User: The target is a bacterial DUF1844 domain-containing protein.

Target sequence: MDSEFFALVLMFQQSAMLHLGKMSNPSTGKTERNLVQAKMSVDILEMLSKKTKGNLDKDEEKFLANVLADAQLNYASEALKPGDPPESKKAPDVKSEAEEDGKAPAEDTGGDAPGQK

Starting nanobody, numbered sequentially along the chain: QVQLQESGGGLVQAGGSLRLSCAASGSISSLRYDTWYRQAPGKQREWVATMLPTGITQYASSVEGRFTLSRDNAKNTVYLQMNSLKPEDTAVYYCNLFANFSFYWGQGTQVTVSS

Computed backbone of the complex, before any changes:
């Protein structure tokens, strides 16, 4: 049993909670919401669960599963709230990554990065 | 700087109880995770219990039902109530605080359970 494993799991849970606006950022004193970053932290916990399967003792496995479930629940709850603001600073120069659906036949972007519009 | 001070260890007979305390000094964010680890002679350090910022607690299977983790935020102190102690619980117990992306460790307190 490695104490570093438990510490690692808590680091990503803390990151998720911070980015969900559940806690104040201790450096700024402000709550901030960034659902993209929160999702990344939850996804890392899920990846750890998958990659470590068969390699954890029972307490490690339970701990990770419970922390992941808690993070997933909190993420889902926040994602359902009305009026979620955009959490990335997709500045006006963003060629909309979602516009990679440029299946519109006449969309001539001229860009080097297909679908960045 | 955050500092942790454990207390409450000692010698106790099997079946007895002890209450460990971990008093924190310094300014600590409410986004905090409080953990107890223990290390028996010649063994690896093992996880005992963790409290999430929301107060949700989790326990190692070896202590579940016998140990209770609690926190008094006004006193900035975490407690580990240890009941029905067994000789296998003999170890140095360390409190650990994770807050502000930093880990803080106590110096440890000895718990000895005689059979």
């Amino acid at each position: 049993m490695d104490s570093e494993f438990f510490a690692l799991v808590l680091m990503f849970q803390q990151s998720a909670m911070l980015h969900l606006g559940k806690m104040s950022n201790p450096s700024t004193g402000k709550t901030e919401r960034n659902l993209v970053q929160a999702k990344m932290s939850v996804d890392i916990l899920e990846m750890l669960s998958k990659k470590t399967k068969g390699n954890l003792d029972k307490d490690e496995e339970k701990f990770l599963a419970n922390v992941l479930a808690d993070a997933q629940l909190n993420y889902a709850s926040e994602a359902l709230k009305p009026g979620d603001p955009p959490e990335s600073k997709k500045a006006p120069d963003v060629k909309s990554e979602a516009e990679e659906d440029g299946k519109a036949p006449a969309e001539d972007t001229g860009g080097d990065a297909p679908g960045q519009k | 700087q955050v500092q942790l001070q454990e207390s409450g260890g000692g010698l106790v007979q099997a079946g007895g109880s002890l209450r460990l305390s971990c008093a924190a000094s310094g300014s600590i964010s409410s986004l905090r995770y409080d953990t107890w680890y223990r290390q028996a002679p010649g063994k690896q350090r093992e996880w005992v219990a963790t409290m999430l910022p929301t107060g949700i607690t989790q326990y190692a299977s070896s202590v579940e039902g016998r140990f209770t983790l609690s926190r008094d935020n006004a006193k900035n102190t975490v407690y580990l109530q240890m009941n029905s102690l067994k000789p296998e619980d003999t170890a140095v117990y360390y409190c650990n605080l994770f807050a502000n992306f930093s880990f803080y460790w106590g110096q440890g307190t000895q718990v000895t359970v005689s059979s």

Reply: All structures and outcomes here are computed predictions, not laboratory measurements.

User: What happens when the binder gets Y33R in CDR1 and I56P in CDR2?

Reply: Predicted affinity decreases. The binder's Tyr33 lies against the target's Leu10, Gln13 and Gln14, hydrogen bonding to Gln13 and the Gln14 backbone. Arginine bonds to both glutamines but no longer packs against Gln13. Pro56 gives up a faint contact with the target's Asp70, which the binder's Thr54 now bonds to. Either change could be responsible, so the starting design remains the parent, the best so far.

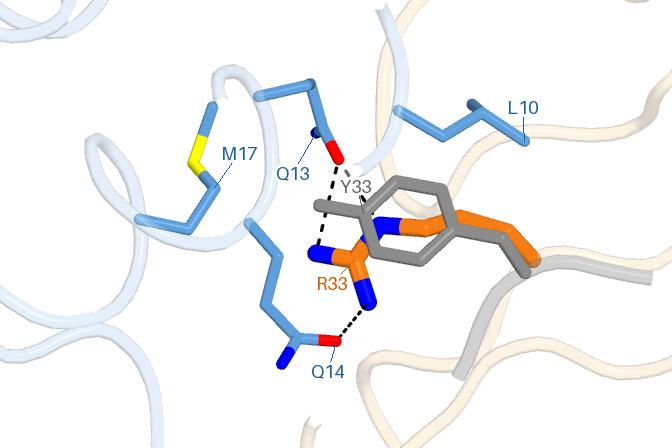
Y33R beside target Leu10, Gln13 and Gln14, with the old side chain gray, the new one orange and target residues blue. These views use one predicted model apiece and draw its polar contacts as dashes; the discussion ignores those that don't recur across predictions.

User: And Y33V by itself?

Reply: This is predicted to be severely damaging. The variant has no reliable bound structure, so its contacts are unknown. A short, nonpolar valine probably cannot replace either the ring's broad surface or the hydroxyl's hydrogen bonding.

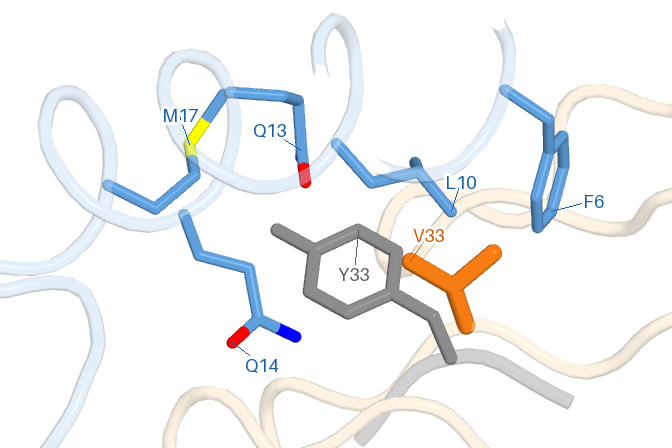
Y33V with target Leu10, Gln13 and Gln14.

User: What about F101Y in CDR3?

Reply: It is computed to be unfavorable. The binder's Phe101 rests on the target's Gln14, Ser15 and Leu18, and its backbone hydrogen bonds to Gln14. The added hydroxyl may be hard to accommodate there, though the variant's placement is too uncertain to tell.

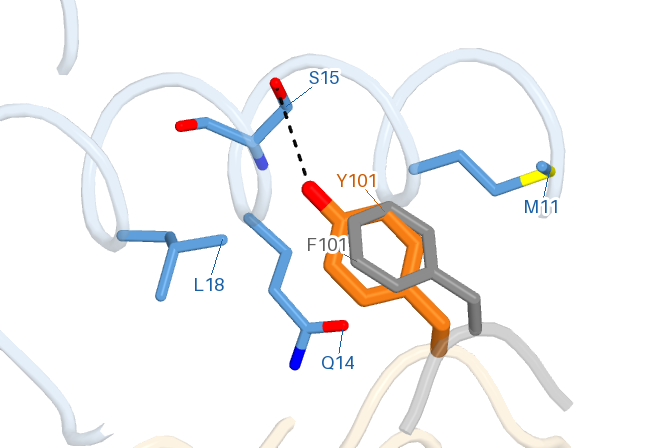
F101Y near target Gln14, Ser15 and Leu18.

User: How does L31Y in CDR1 fare?

Reply: Predicted affinity decreases. The binder's Leu31 touches the target's Gln14 and Met23, with a backbone hydrogen bond to Gln14. Tyrosine keeps Met23 but trades Gln14 for packing on Met17 and a bond to Gln13. Elsewhere, the binder's Tyr33 loses its packing on Gln14, and Trp47 and Thr50 leave the target's Phe63, while Thr35 and Thr50 pick up Phe6. That rearrangement may cost more than the new contacts return.

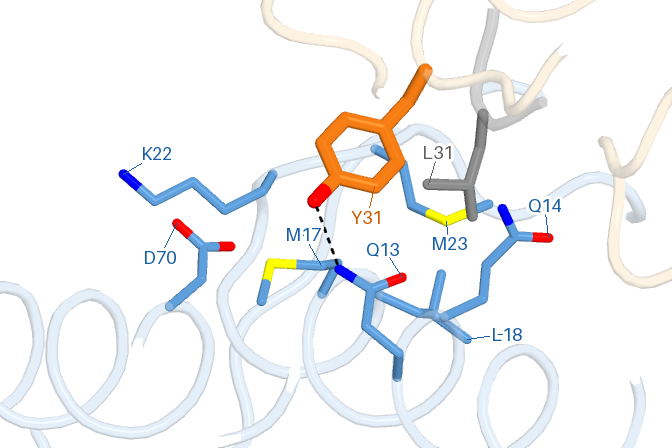
L31Y among target Gln13, Gln14, Met17 and Met23.

User: What does F98S do in CDR3?

Reply: The change is computed to be strongly unfavorable. The binder's Phe98 covers Leu10, Met11 and Gln14 on a target helix. No dependable arrangement emerges for the serine variant, but such a small, polar side chain would presumably leave this largely hydrophobic patch uncovered.

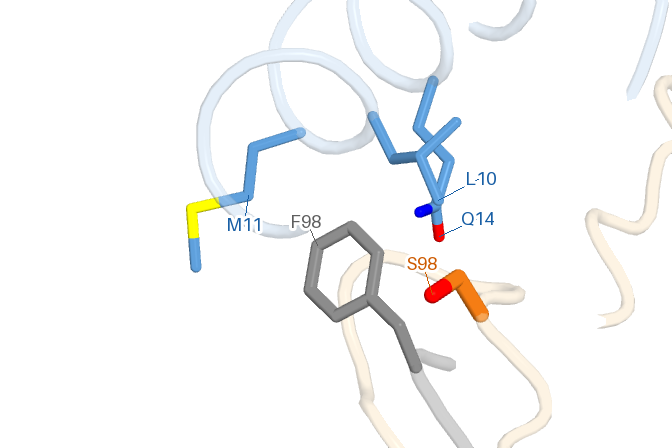
F98S facing target Leu10, Met11 and Gln14.

User: What if position 31 takes phenylalanine, L31F?

Reply: That is predicted to be advantageous, and the variant becomes the parent. Phe31 gives up leucine's contacts with the target's Gln14 and sits against Met17, Lys22 and Met23. Flexible methionines and the hydrocarbon stretch of a lysine make good partners for an aromatic ring. Tyrosine differs only by its hydroxyl, so its bond to Gln13 may draw the ring into a less suitable position.

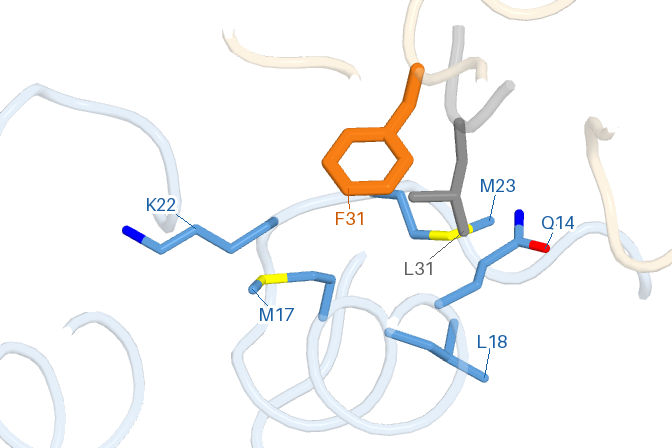
L31F with target Gln14, Met17, Lys22 and Met23.

User: On this parent, what is the effect of A99Q in CDR3?

Reply: Predicted affinity increases, so Gln99 is carried forward. Alanine and glutamine both only graze the target's Gln14. The binder's Leu52 gains a contact with the target's Asp70, but the contacts offer no clear explanation for the improvement.

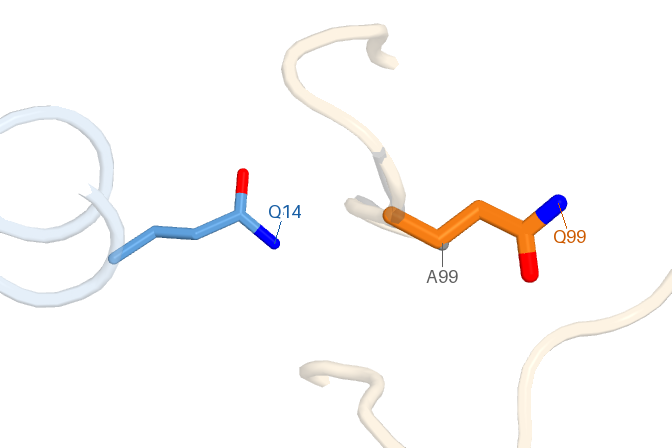
A99Q next to target Gln14.

User: What about L52M in CDR2 together with S102I in CDR3?

Reply: The pair is computed to be favorable, and both changes join the parent. Where Leu52 touches the target's Asp70, Met52 reaches Leu10 and Gln13, which the binder's Tyr33 also contacts. A flexible, nonpolar chain plausibly suits that surface better than leucine suits a carboxylate. Neither serine nor isoleucine at 102 has a lasting target contact, but an indirect effect is possible, so the credit cannot be divided.

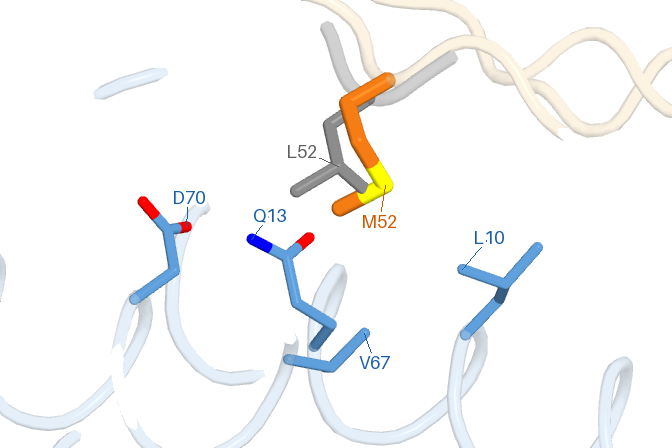
L52M with target Leu10, Gln13, Val67 and Asp70.

User: How do F31R and Y33W work together?

Reply: They are predicted to be damaging. Arg31 keeps only the target's Met23, losing Met17 and Lys22. Trp33 retains tyrosine's packing partners and the hydrogen bond to Gln13, and spreads onto Met17 and Met23. The binder's Pro53 also gains Met17, while Met52 moves from Gln13 to the target's Phe63. Losing the ring at 31 or crowding at 33 could each explain the result, and the added contacts evidently do not compensate.

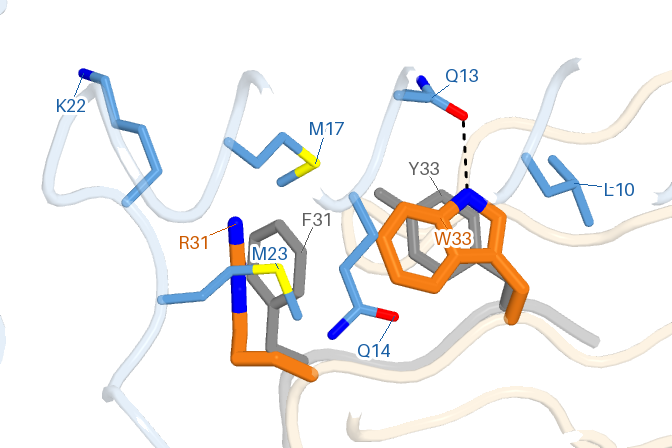
F31R and Y33W with target Leu10, Gln13, Gln14, Met17, Lys22 and Met23.

User: What does I56S do in CDR2?

Reply: It is predicted to be tolerated, with no clear gain, so the parent keeps Ile56. Neither side chain holds a consistent contact with the target, which probably explains why a smaller, polar residue matters so little.

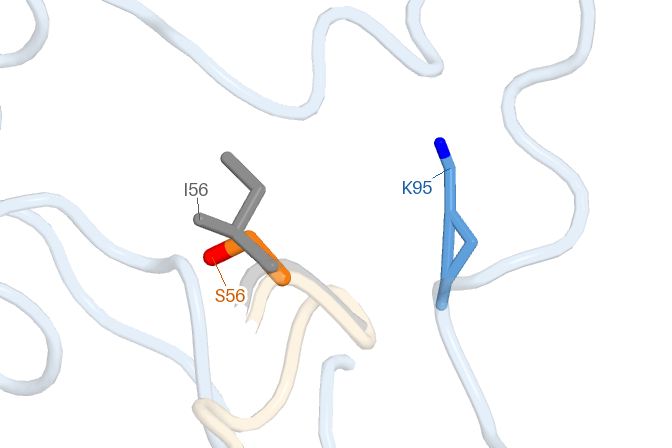
I56S with target Lys95.

User: And a positive charge there, I56K?

Reply: Predicted affinity is essentially unchanged, and the parent stays. Unlike isoleucine, Lys56 forms a salt bridge with the target's Asp70. Charge pairs at the edge of an interface often bring little, because water already solvates both partners well, and that may be the case here.

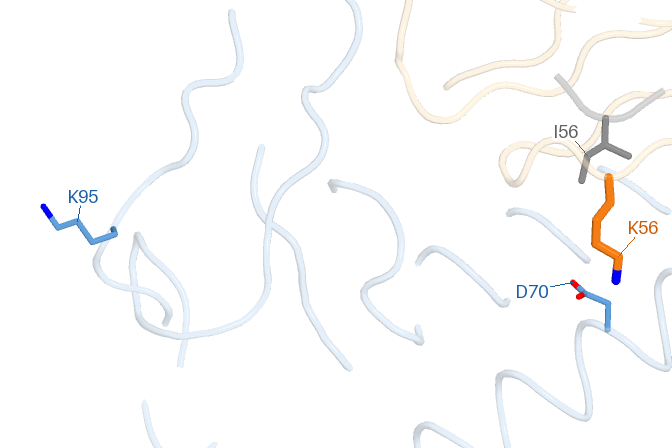
I56K with target Asp70 and Lys95.

User: What happens with Y33F plus F98M?

Reply: Predicted affinity decreases sharply. Phe33 still lies on the target's Leu10, Gln13 and Gln14 but cannot hydrogen bond to Gln13. Met98 keeps Leu10 and Gln14 and loses Met11. The binder's Thr50 gains Leu10, and Met52 exchanges Gln13 for Phe63. Both changed positions give something up, so this variant cannot show which loss matters more.

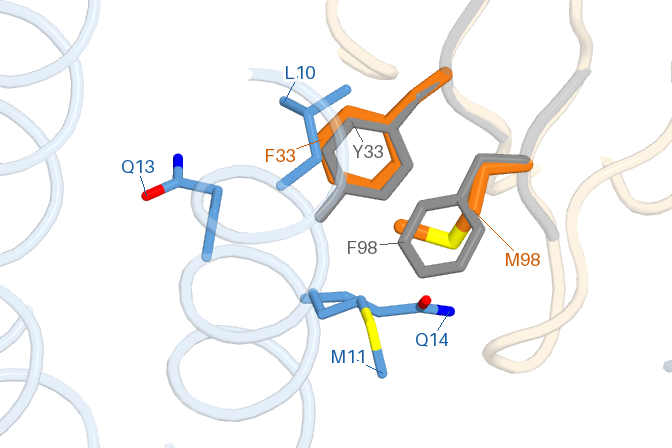
Y33F and F98M with target Leu10, Met11, Gln13 and Gln14, the old binder overlaid on the new pose.

User: How about I56L?

Reply: The change is computed to be neutral and is not kept. Leucine, like isoleucine, makes no persistent contact with the target. Together with the serine and lysine variants, this suggests that position 56 accepts quite different side chains.

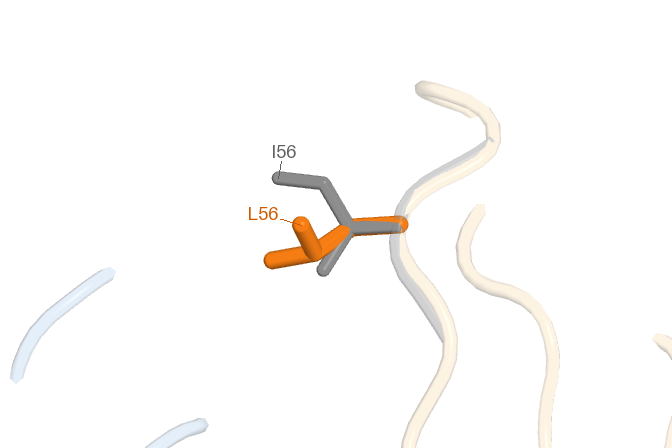
I56L, the old binder overlaid on the new pose, with no target residue near enough to draw.

User: What do N100F and F101V do in CDR3?

Reply: Together they are predicted to be highly damaging. Phe100 keeps asparagine's contact with the target's Pro26 and adds Met23, and the binder's Thr50 gains Leu10. Val101 preserves the backbone hydrogen bond to Gln14 but loses all of the parent ring's packing, on Gln14, Ser15, Leu18 and Pro26. That loss is the likelier cause, although Phe100 may contribute.

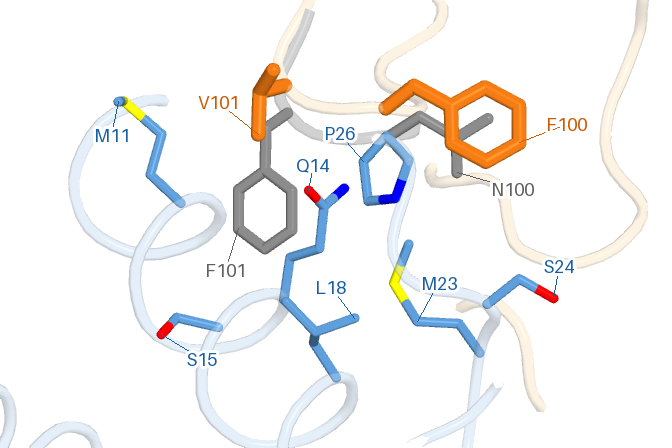
N100F and F101V with target Gln14, Ser15, Leu18, Met23 and Pro26.

User: What if position 31 returns to leucine, F31L?

Reply: The reversal is computed to be unfavorable. Leucine touches the target's Gln14, Lys22 and Met23 but misses Met17, which phenylalanine reaches. This agrees with the earlier comparison and suggests that a nonpolar ring spanning both methionines fits best.

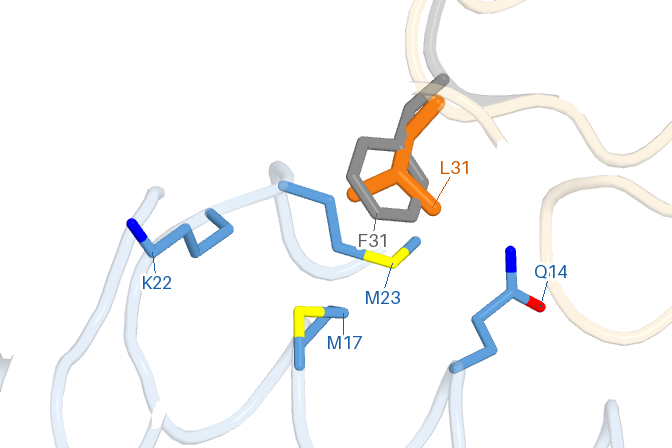
F31L among target Gln14, Met17, Lys22 and Met23.

User: What does Y33F do alone?

Reply: Predicted affinity decreases steeply. Phenylalanine keeps the target's Leu10 and Gln13 as neighbors, but the hydrogen bond to Gln13 and the packing on Gln14 disappear, and the binder shifts on the target. Only a hydroxyl is removed, so that group probably helps hold the binder in place. This change could also account for the drop seen with Y33F plus F98M, leaving the effect of Met98 unknown.

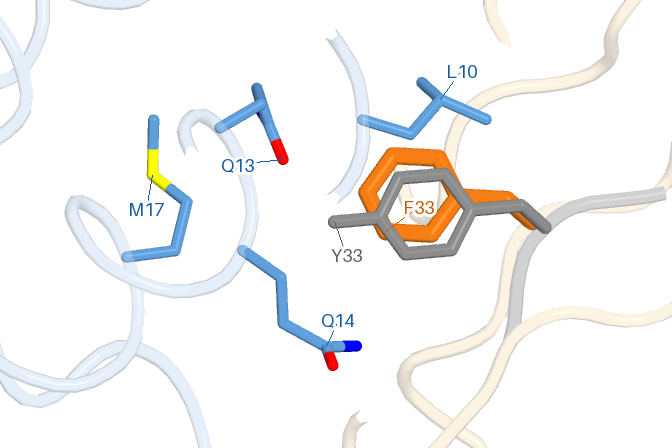
Y33F beside target Leu10, Gln13, Gln14 and Met17.

User: And T50Y in CDR2 combined with F101L?

Reply: This variant is computed to be very unfavorable. Tyr50 adds the target's Phe6 to threonine's contact with Phe63, while Leu101 loses the ring's packing and retains only the backbone bond to Gln14. The binder sits differently: its Tyr33 loses packing on Gln14, Trp47 on Phe63 and Met52 on Gln13, while Thr35 gains Phe6 and Trp47 gains Met1. Extra bulk at 50, the missing ring at 101, or both may be responsible.

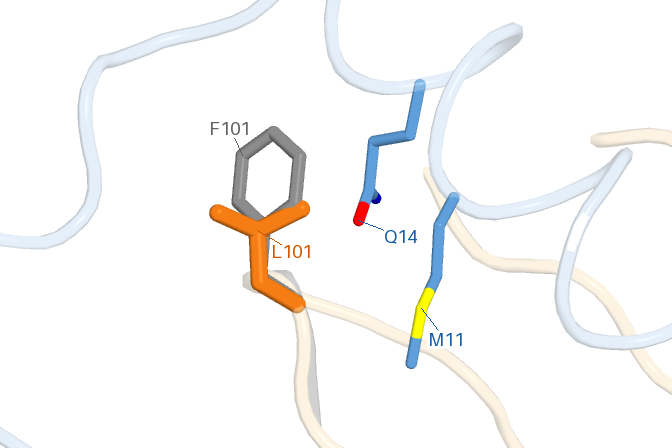
F101L with target Met11 and Gln14, the old binder overlaid on the new pose.

User: How does T54S in CDR2 compare with the parent?

Reply: It is predicted to be tolerated, without enough benefit to be carried forward. Neither threonine nor serine engages the target consistently, so the lost methyl group presumably has little role in the interface.

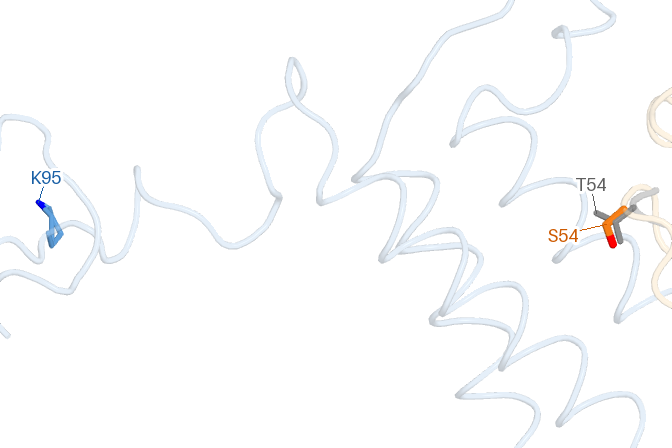
T54S with target Lys95.

User: What about T35P in CDR1?

Reply: The change is predicted to be seriously damaging. Both residues only brush the target's Leu10, yet the binder's Thr50 loses its contact with Phe63, and Met52 loses Gln13. Proline lacks a backbone amide hydrogen and restricts the chain, so it may distort the structure that supports those residues.

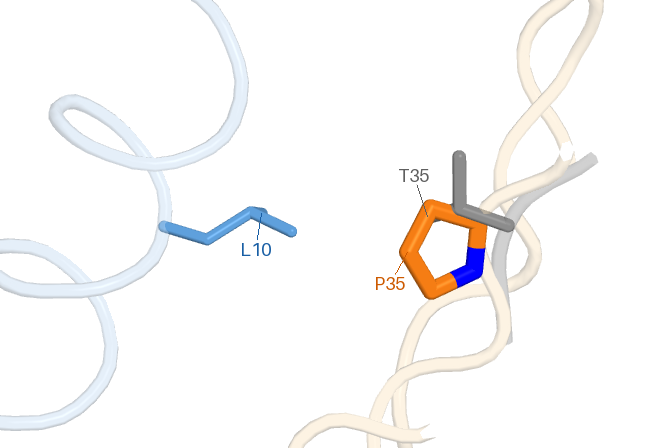
T35P near target Leu10.

User: Which design is best overall?

Reply: The parent carrying L31F, L52M, A99Q and S102I. Its predicted affinity is far higher than that of the starting design, and its interface is modelled with confidence.

Its sequence is: QVQLQESGGGLVQAGGSLRLSCAASGSISSFRYDTWYRQAPGKQREWVATMMPTGITQYASSVEGRFTLSRDNAKNTVYLQMNSLKPEDTAVYYCNLFQNFIFYWGQGTQVTVSS

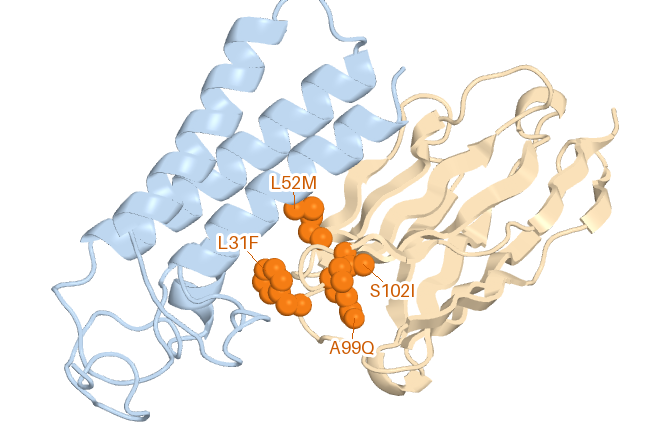
The whole final complex, with the target pale blue, the binder pale orange and side chains that differ from the start as orange spheres.

User: So what does this target want from a binder?

Reply: The predictions favor aromatic side chains along the target helix bearing Leu10, Met11, Gln13 and Gln14, and into the loop that follows. At binder position 33 they favor tyrosine, with a ring for packing and a hydroxyl to bond with Gln13. They favor phenylalanine at 98 over Leu10 and Met11, at 101 against Gln14, Ser15, Leu18 and Pro26, and at 31 against Met17, Lys22 and Met23. Met52 adds nonpolar contact with Leu10 and Gln13, though its benefit is seen only together with Ile102. Gln99 helps for reasons the contacts leave open.

The rest of the modelled interface is largely unexplored. The binder's Phe103 covers the target's Ala7 and Met11, and Tyr37 touches Ser3. Binder Trp47, Thr50 and Gln58 gather around target Phe63, while binder Gln58, Ser61 and Glu64 make polar links to target Asn66, Asp59 and Lys62, respectively.

The predictions argue against removing the hydroxyl at 33, adding one to the rings at 31 or 101, replacing the key rings with small side chains, and placing proline at 35. Positions 54 and 56 tolerate the single changes tried but offer no predicted gain, even with a salt bridge from Lys56 to the target's Asp70.